# An antibody against the loops of a DUF192 protein

A site made mostly of loops poses a chemical problem: much of what it offers is backbone, with polar groups to be paired and only scattered nonpolar side chains to be covered. Here the target was a DUF192 domain-containing protein from Candidatus Kaiserbacteria, possibly a single domain of it, and the site combined a glycine-rich loop with leucines and arginines.

Target sequence: MQNSAQTPLPVAATQNPASSTVRIGGETLRVTVAATEAARERGLSGRTGLLGDEGMLFVFPRDGTYAFWMKDMLFSIDIIWISPGGRIVHVAPNVSPATYPEDFVSPASARYVLEVPAGFVDAHGVKVGDIVGL

Starting antibody Fv: VH: EVQLVESGGGLVQPGGSLRLSCAASGFTFSDGMMHWVRQAPGKGLEWVAVINPKDGQTAYADSVKGRFTISADTSKNTAYLQMNSLRAEDTAVYYCARNGSLTVPAIIYWGQGTLVTVSS VL: DIQMTQSPSSLSASVGDRVTITCRASQDIFFSLAWYQQKPGKAPKLLIYSADRLQSGVPSRFSGSGSGTDFTLTISSLQPEDFATYYCQQFLYAPETFGQGTKVEIK

Here is the predicted structure of the unmutated complex.
Amino acid sequence: MQNSAQTPLPVAATQNPASSTVRIGGETLRVTVAATEAARERGLSGRTGLLGDEGMLFVFPRDGTYAFWMKDMLFSIDIIWISPGGRIVHVAPNVSPATYPEDFVSPASARYVLEVPAGFVDAHGVKVGDIVGL
Amino acid sequence: EVQLVESGGGLVQPGGSLRLSCAASGFTFSDGMMHWVRQAPGKGLEWVAVINPKDGQTAYADSVKGRFTISADTSKNTAYLQMNSLRAEDTAVYYCARNGSLTVPAIIYWGQGTLVTVSS
Amino acid sequence: DIQMTQSPSSLSASVGDRVTITCRASQDIFFSLAWYQQKPGKAPKLLIYSADRLQSGVPSRFSGSGSGTDFTLTISSLQPEDFATYYCQQFLYAPETFGQGTKVEIK
Repeated sequence: MQNSAQTPLPVAATQNPASSTVRIGGETLRVTVAATEAARERGLSGRTGLLGDEGMLFVFPRDGTYAFWMKDMLFSIDIIWISPGGRIVHVAPNVSPATYPEDFVSPASARYVLEVPAGFVDAHGVKVGDIVGL
Repeated sequence: EVQLVESGGGLVQPGGSLRLSCAASGFTFSDGMMHWVRQAPGKGLEWVAVINPKDGQTAYADSVKGRFTISADTSKNTAYLQMNSLRAEDTAVYYCARNGSLTVPAIIYWGQGTLVTVSS
Repeated sequence: DIQMTQSPSSLSASVGDRVTITCRASQDIFFSLAWYQQKPGKAPKLLIYSADRLQSGVPSRFSGSGSGTDFTLTISSLQPEDFATYYCQQFLYAPETFGQGTKVEIK
């Protein structure tokens, strides 16, 4: 089945694997990748949890200060902003669904955002300046 | 030992209401999600609703949205399903169910179910 | 909503047979797939979660595989107690939909 009218998608920006791995805080996480605008907008909304070794990696086409929110979230998470070089530039720990409509924004530019179960950052000593293996 | 015990099922006329209860024990009630899953006679499983007892956040299947309300009382370790405007197609065994935790999101624990029959 | 389609709807098998049941999601659910066994008059029992992780207390003859949209439950050597109905369920997003079930019957 093919739609010949569609423009081919860029390999890096639009061909996301079903899952990938991320190394952070001495752990290896299995991540789902949100690299399209639609996937990033959906995020973890409607999920009932994350496995302890699971996360969602948001991939943006450009560096920027991206806002995140808890719309339609059912549980708390940690949000981790990551530079293009893989360095953590900001962390919002234990973000509750009750905070919506509040936005969470990194003060520094990021290329990636990693969302993980609430308490992960504290449990693994994750801090600003740490290197994430993407 | 984990136990989930449903109650409140019975016979009700179309348009009626019924409240199901699920008494839980053997785990920390607020560390996971409580679900309702139903099974019409001779049919498969249908997910109905979920609540996070810690924050009160909920989600519903489209087939019950606006008619059913899931709730939880953490002081009693009990989840509830208020069913309003009942229809014949709501006839089913209703299972209370529980995931492992917020980090083990798959449903692990099931009650034995309570039968709801909606008929004239 | 994410639709889950199981295949086959039923099968007949003998003790010792290798049994394979498939489940297809209408959209990418990554690894958020569980398998349940249900015997008549009983509540379902979790066998496999996260597509391939065996639940505690479940015999090792059960295994799961797949990711994305296509998933498989395998029973390597069917035992008498394995005659039951099997359901897949996606737990990626609410509503956490189930497949229609696969009945495994004695041949």

Residues are numbered sequentially along each chain, not by an antibody convention, and antibody residues are marked VH or VL. All structures were computed, and every outcome came from comparing predicted interfaces, with nothing measured. Each design was made by editing the working design, the best so far, and was judged against it.

## CDR-H3, CDR-L3 and the glycine-rich loop

VH V104L with VL A94V gave a better predicted binder than the starting antibody. In CDR-L3, valine kept alanine's backbone hydrogen bond to target G46 and added packing against it, plausibly because a glycine leaves room for a close approach. VH position 104, in CDR-H3, only grazed target L50 and L51 before and after. Neither edit was tested alone, and both entered the working design.

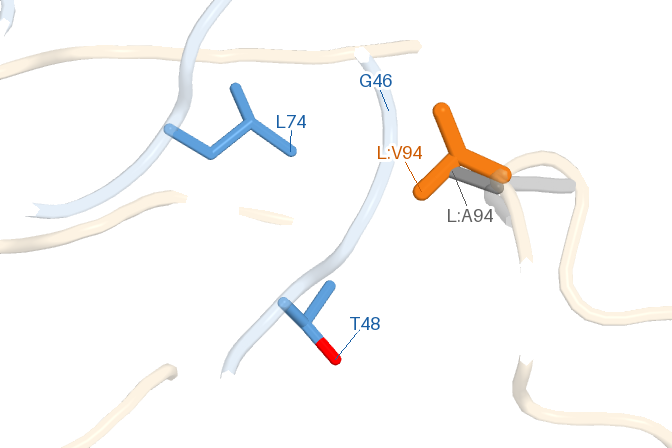
VL A94V beside target G46, T48 and L74, with the old side chain gray, the new one orange and target residues blue. Throughout, dashed lines are the polar contacts of just the one model drawn; the text goes by what most predictions agree on, which may be fewer bonds.

The design with VH N52G/L102M and VL F31I scored below the working design. In CDR-H2, glycine gave up asparagine's hydrogen bond to the target L74 backbone. Methionine kept the backbone bond to target L50 but left F75, while isoleucine in CDR-L1 touched target L51 without reaching R30 or E54. Any of these losses could have contributed.

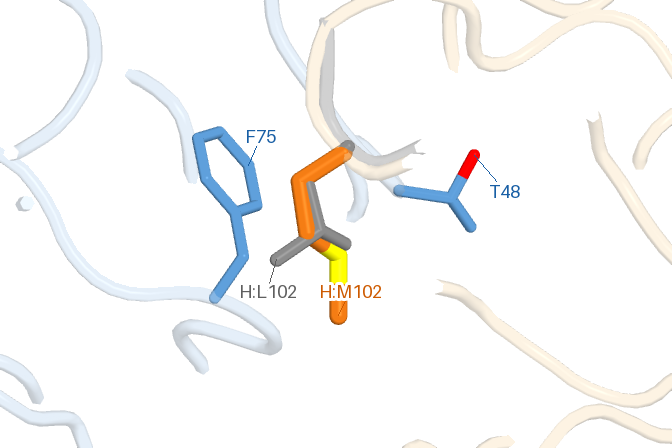
VH L102M with target T48 and F75.

VH P105Q, by itself, was predicted to be very harmful. Proline had lain against target G49, L50 and L51. Glutamine hydrogen-bonded to the backbone of G49 and L50 but lost L51, and VH L102 came off target F75. The new polar bonds apparently could not replace the fit of a compact ring, which may also have held CDR-H3 in shape.

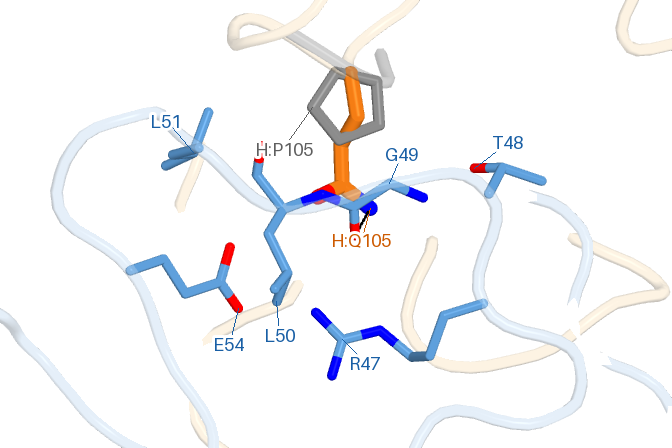
VH P105Q along the target loop from R47 to L51.

## The surface around target R30 and L51

A poorer predicted binder came from VH N99K with VL S50I. Both original residues had made only marginal contact. Lysine now hydrogen-bonded to target T48, and isoleucine, in CDR-L2, packed against target L51. These gains did not explain the decline, though placing a positive charge at the base of CDR-H3 may have carried a cost.

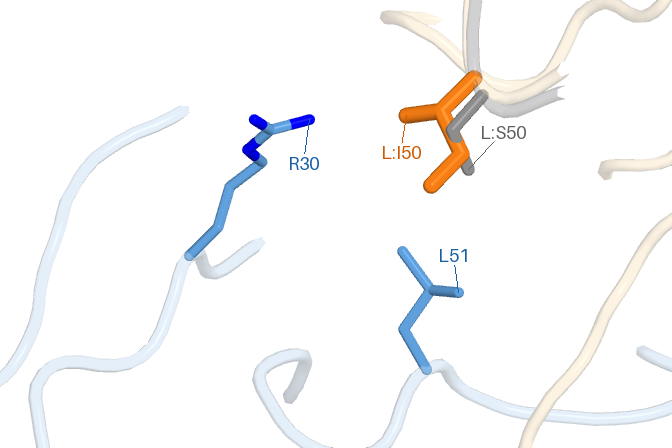
VL S50I near target R30 and L51.

VL F31Q/R53D was predicted to be harmless, with no clear gain. Glutamine surrendered the phenyl ring's packing on target R30, L51 and E54. Replacing VL R53 removed a salt bridge to target D53, but also a like-charge encounter with target R30, so the effects may have offset each other. The edits were not kept.

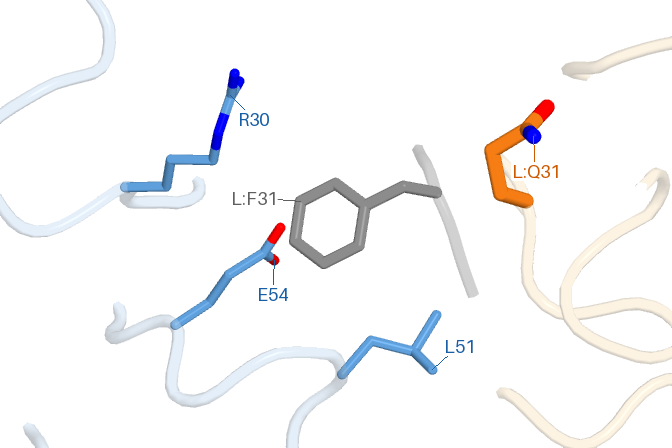
VL F31Q facing target R30, L51 and E54.

VH T103Y with VL F31Q/L92D scored below the working design. Tyrosine preserved threonine's contacts with target G52 and P117 and bonded to the A118 backbone, while glutamine traded packing for a hydrogen bond to target R30. Aspartate formed salt bridges with target R42 and R47 in place of leucine's packing and backbone bond at R47. Elsewhere, contact with target F75 and G43 was lost. Exposed salt bridges often repay little of the cost of shedding water, but no single edit could be blamed.

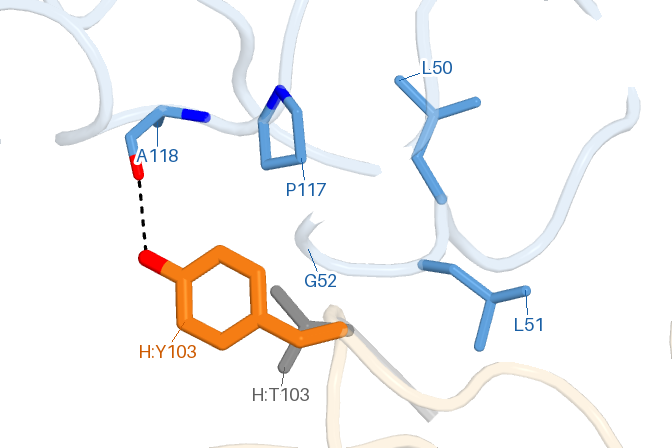
VH T103Y near target G52, P117 and A118.

## CDR-H3 along the target backbone

VH P105I made a much poorer predicted binder. Of proline's partners, isoleucine retained only target G49, and VH L102 lost both its backbone bond to target L50 and its contact with F75. Since a polar and a nonpolar replacement had both fared badly, proline's shape and backbone constraint seemed to matter more than hydrophobicity alone.

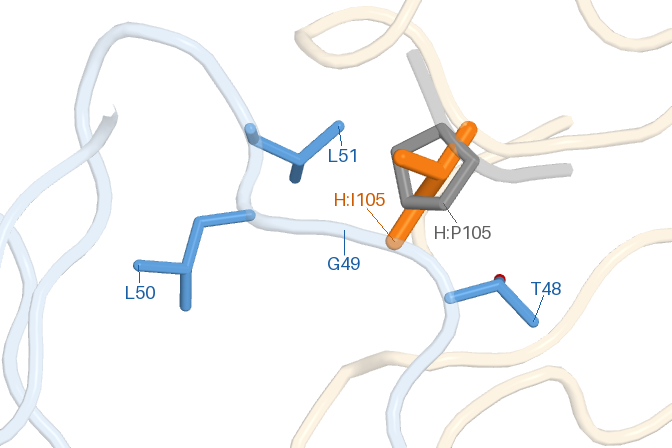
VH P105I beside target T48, G49, L50 and L51.

The combination of VH L102N and VL F31H/E96T scored far below the working design. Asparagine lost leucine's hold on target L50 and F75, histidine kept only target R30, and threonine dropped glutamate's hydrogen bond to target T48. VH T103 also switched its backbone bond from target G52 to L50. That suggested CDR-H3 had slipped out of register, though the responsible edit was not isolated.

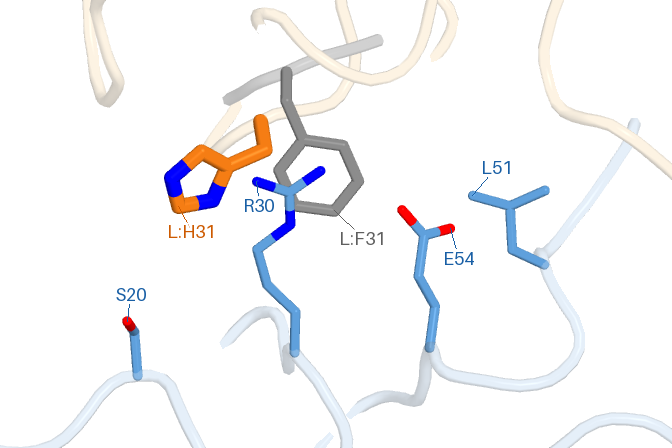
VL F31H with target R30, L51 and E54.

## CDR-L3 and the target arginines

VH N52W with VL F31H/Y93E scored about level with the working design and was set aside. Tryptophan exchanged the hydrogen bond to target L74 for packing on T48 and L74, and histidine concentrated on target R30. Tyrosine had spread over target R42, S45, G46 and R47 and bonded to G43; glutamate kept the R47 packing and formed a salt bridge with R42. New CDR-L3 backbone bonds to target T48 may have helped balance the losses.

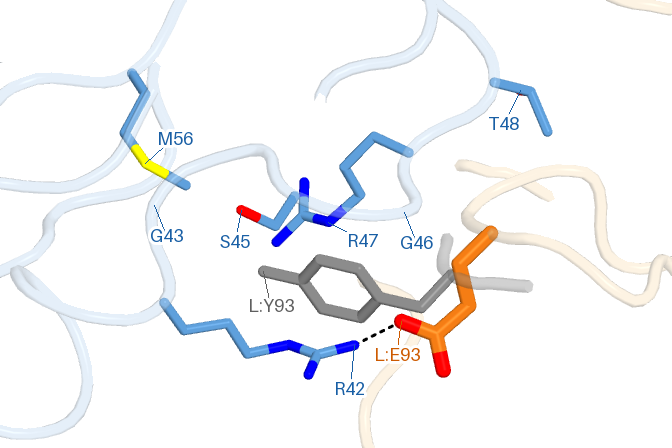
VL Y93E beside target R42, G43, S45, G46 and R47.

On its own, VL L92F was predicted to be helpful, and it joined the working design. Phenylalanine preserved leucine's packing and backbone bond at target R47 while extending to T32, which VL F31 now touched as well. A broad aromatic face suits the flat end of an arginine, and its added reach probably linked the target's loop to the neighbouring strand.

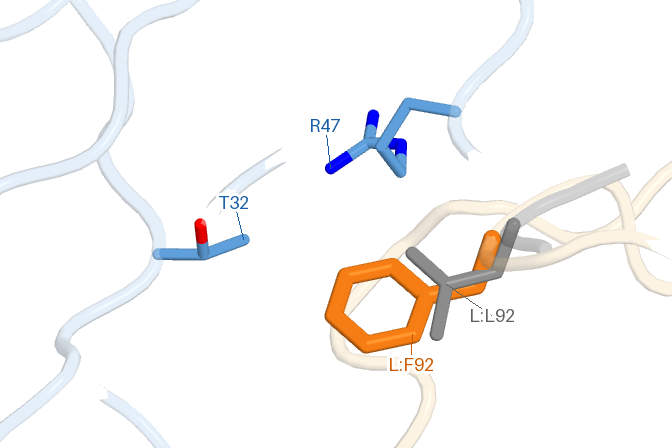
VL L92F with target T32 and R47.

## The VH loops and neighbouring CDR-L1

VH N99R scored below the updated working design. Arginine made no more than the faint contact with target T48 that asparagine had. Nearby, VH L102 left target F75, and VH T103 lost its backbone bond to target G52 and its packing on P117. Together with the earlier lysine design, this suggested that a long cation here unsettled CDR-H3.

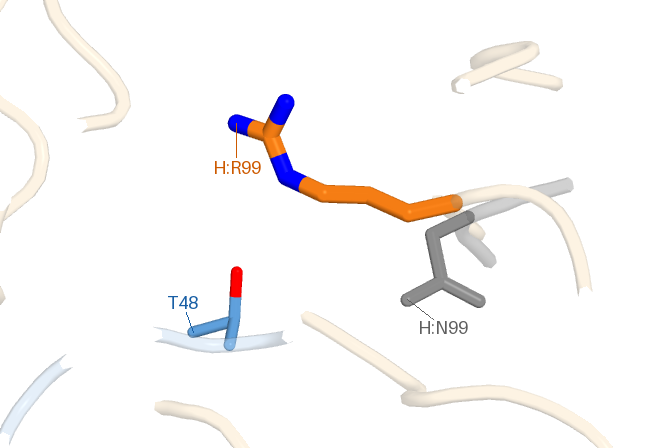
VH N99R near target T48.

Little changed in predicted binding with VH Q57I and VL F31Y, so neither was retained. Isoleucine covered target L74 and P97 as glutamine had. Tyrosine kept target R30 but lost T32, L51 and E54, while adjacent VL F30 picked up R30, V31 and E54, perhaps compensating.

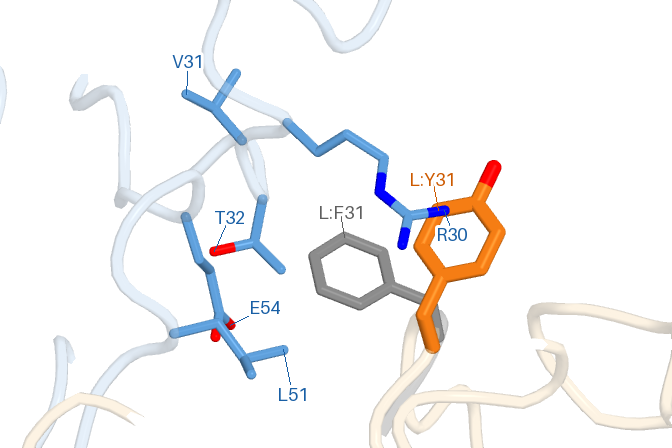
VL F31Y facing target R30, V31, T32, L51 and E54.

VH L102W was predicted to be harmless but brought no advantage, and leucine stayed. The larger ring reproduced the backbone bond to target L50 and the packing on F75, while VH M33 lost its own contact with F75. There was apparently room for bulk without a reward for it.

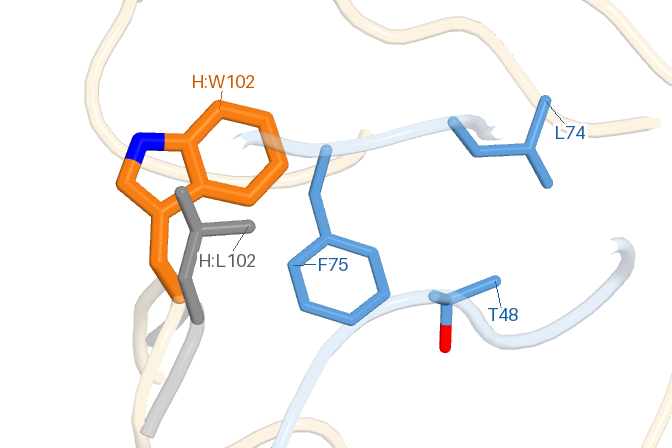
VH L102W near target T48, L74 and F75.

With VH T103N, the design was neither a better nor a poorer predicted binder, and threonine remained. Asparagine kept the backbone bond and packing at target G52 but let go of P117. The main-chain pairing thus seemed more important than the side chain's reach.

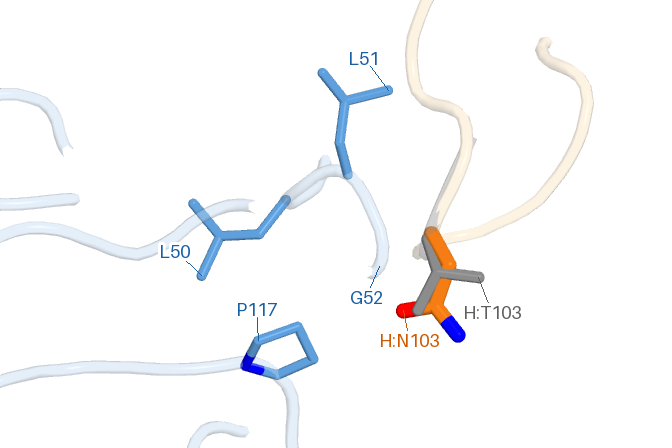
VH T103N with target L50, L51, G52 and P117.

VH L102M, now alone, scored about the same as the working design and was not adopted. The backbone bond to target L50 survived, although both this residue and VH M33 lost target F75, making that packing look dispensable. The decline when this edit accompanied VH N52G and VL F31I therefore more likely involved those partners, although the background had since changed.

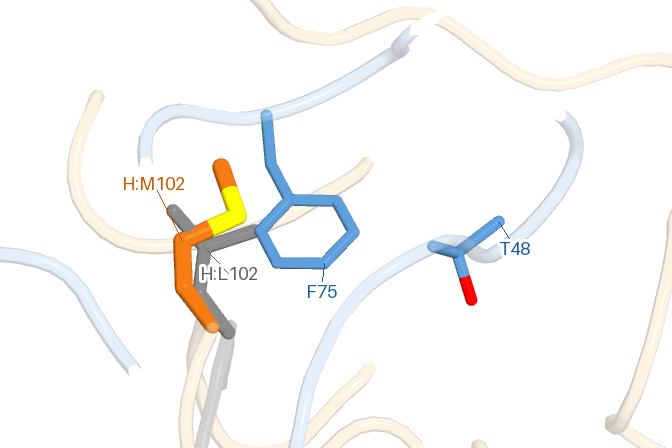
VH L102M alongside target T48 and F75.

VH D55F/Q57K with VL S50A scored above the working design and replaced it. In CDR-H2, aspartate had scarcely reached the target, whereas phenylalanine packed on target P97, a favourable pairing of aromatic and proline rings. Lysine preserved glutamine's packing on target L74 and P97. Alanine gave up serine's hydrogen bond to target R30, and VH L102 lost target F75. The new ring contact was a plausible source of the gain, but the edits were not separated.

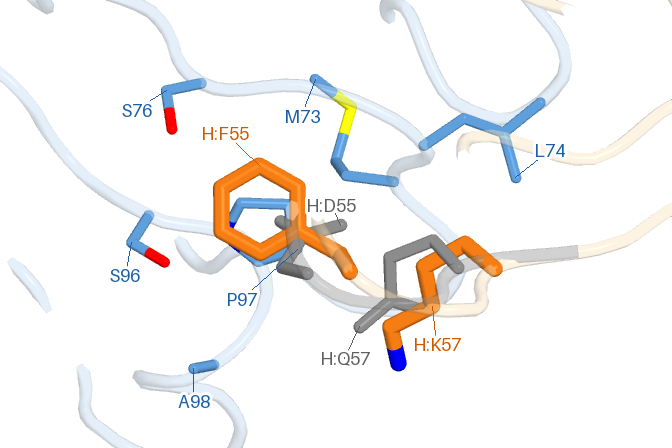
VH D55F and Q57K near target L74, S96 and P97.

## What the site asks of a binder

The best design overall carried VH D55F/Q57K/V104L and VL S50A/L92F/A94V. It was a far better predicted binder than the start, with a confidently modelled interface.

Final antibody Fv: VH: EVQLVESGGGLVQPGGSLRLSCAASGFTFSDGMMHWVRQAPGKGLEWVAVINPKFGKTAYADSVKGRFTISADTSKNTAYLQMNSLRAEDTAVYYCARNGSLTLPAIIYWGQGTLVTVSS VL: DIQMTQSPSSLSASVGDRVTITCRASQDIFFSLAWYQQKPGKAPKLLIYAADRLQSGVPSRFSGSGSGTDFTLTISSLQPEDFATYYCQQFFYVPETFGQGTKVEIK

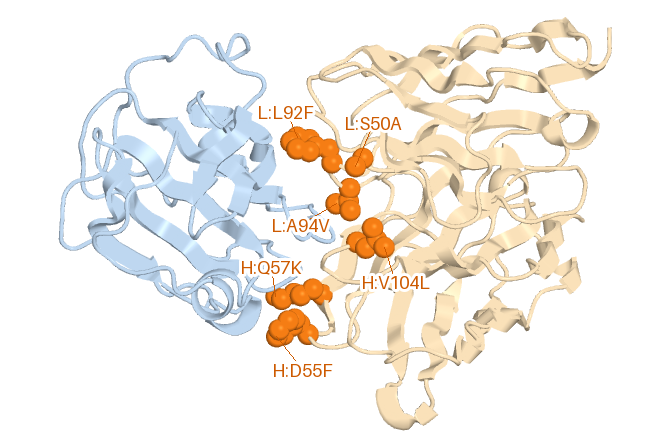
The final complex, with the target pale blue, the antibody pale orange and side chains that differ from the start shown as orange spheres.

The predictions favored an antibody that paired with the backbone of the glycine-rich loop: VH L102 with target L50, VH T103 with G52, VL F92 with R47 and VL V94 with G46. VH 105 needed proline, among the residues tried, to fit over target G49 to L51. VH 102 accepted several large nonpolar side chains, and VH 103 either threonine or asparagine.

Around that core, the clearest predicted gain from a single edit was an aromatic ring at VL 92, spanning target T32 and R47. Valine at VL 94 and phenylalanine at VH 55 were favored only in combination with other edits. VL Y93 covered target R42 to R47, VL E96 bonded to T48, and VH M33 and N52 held the L74 region, though none was tested alone. VL 31 and VH 57 appeared more forgiving.

The predictions argued against replacing VH P105, putting a long positive side chain at VH 99, or shifting the backbone pairing of CDR-H3. Extra hydrogen bonds and salt bridges did not reliably help, and the favored designs instead added nonpolar contact while leaving that pairing intact.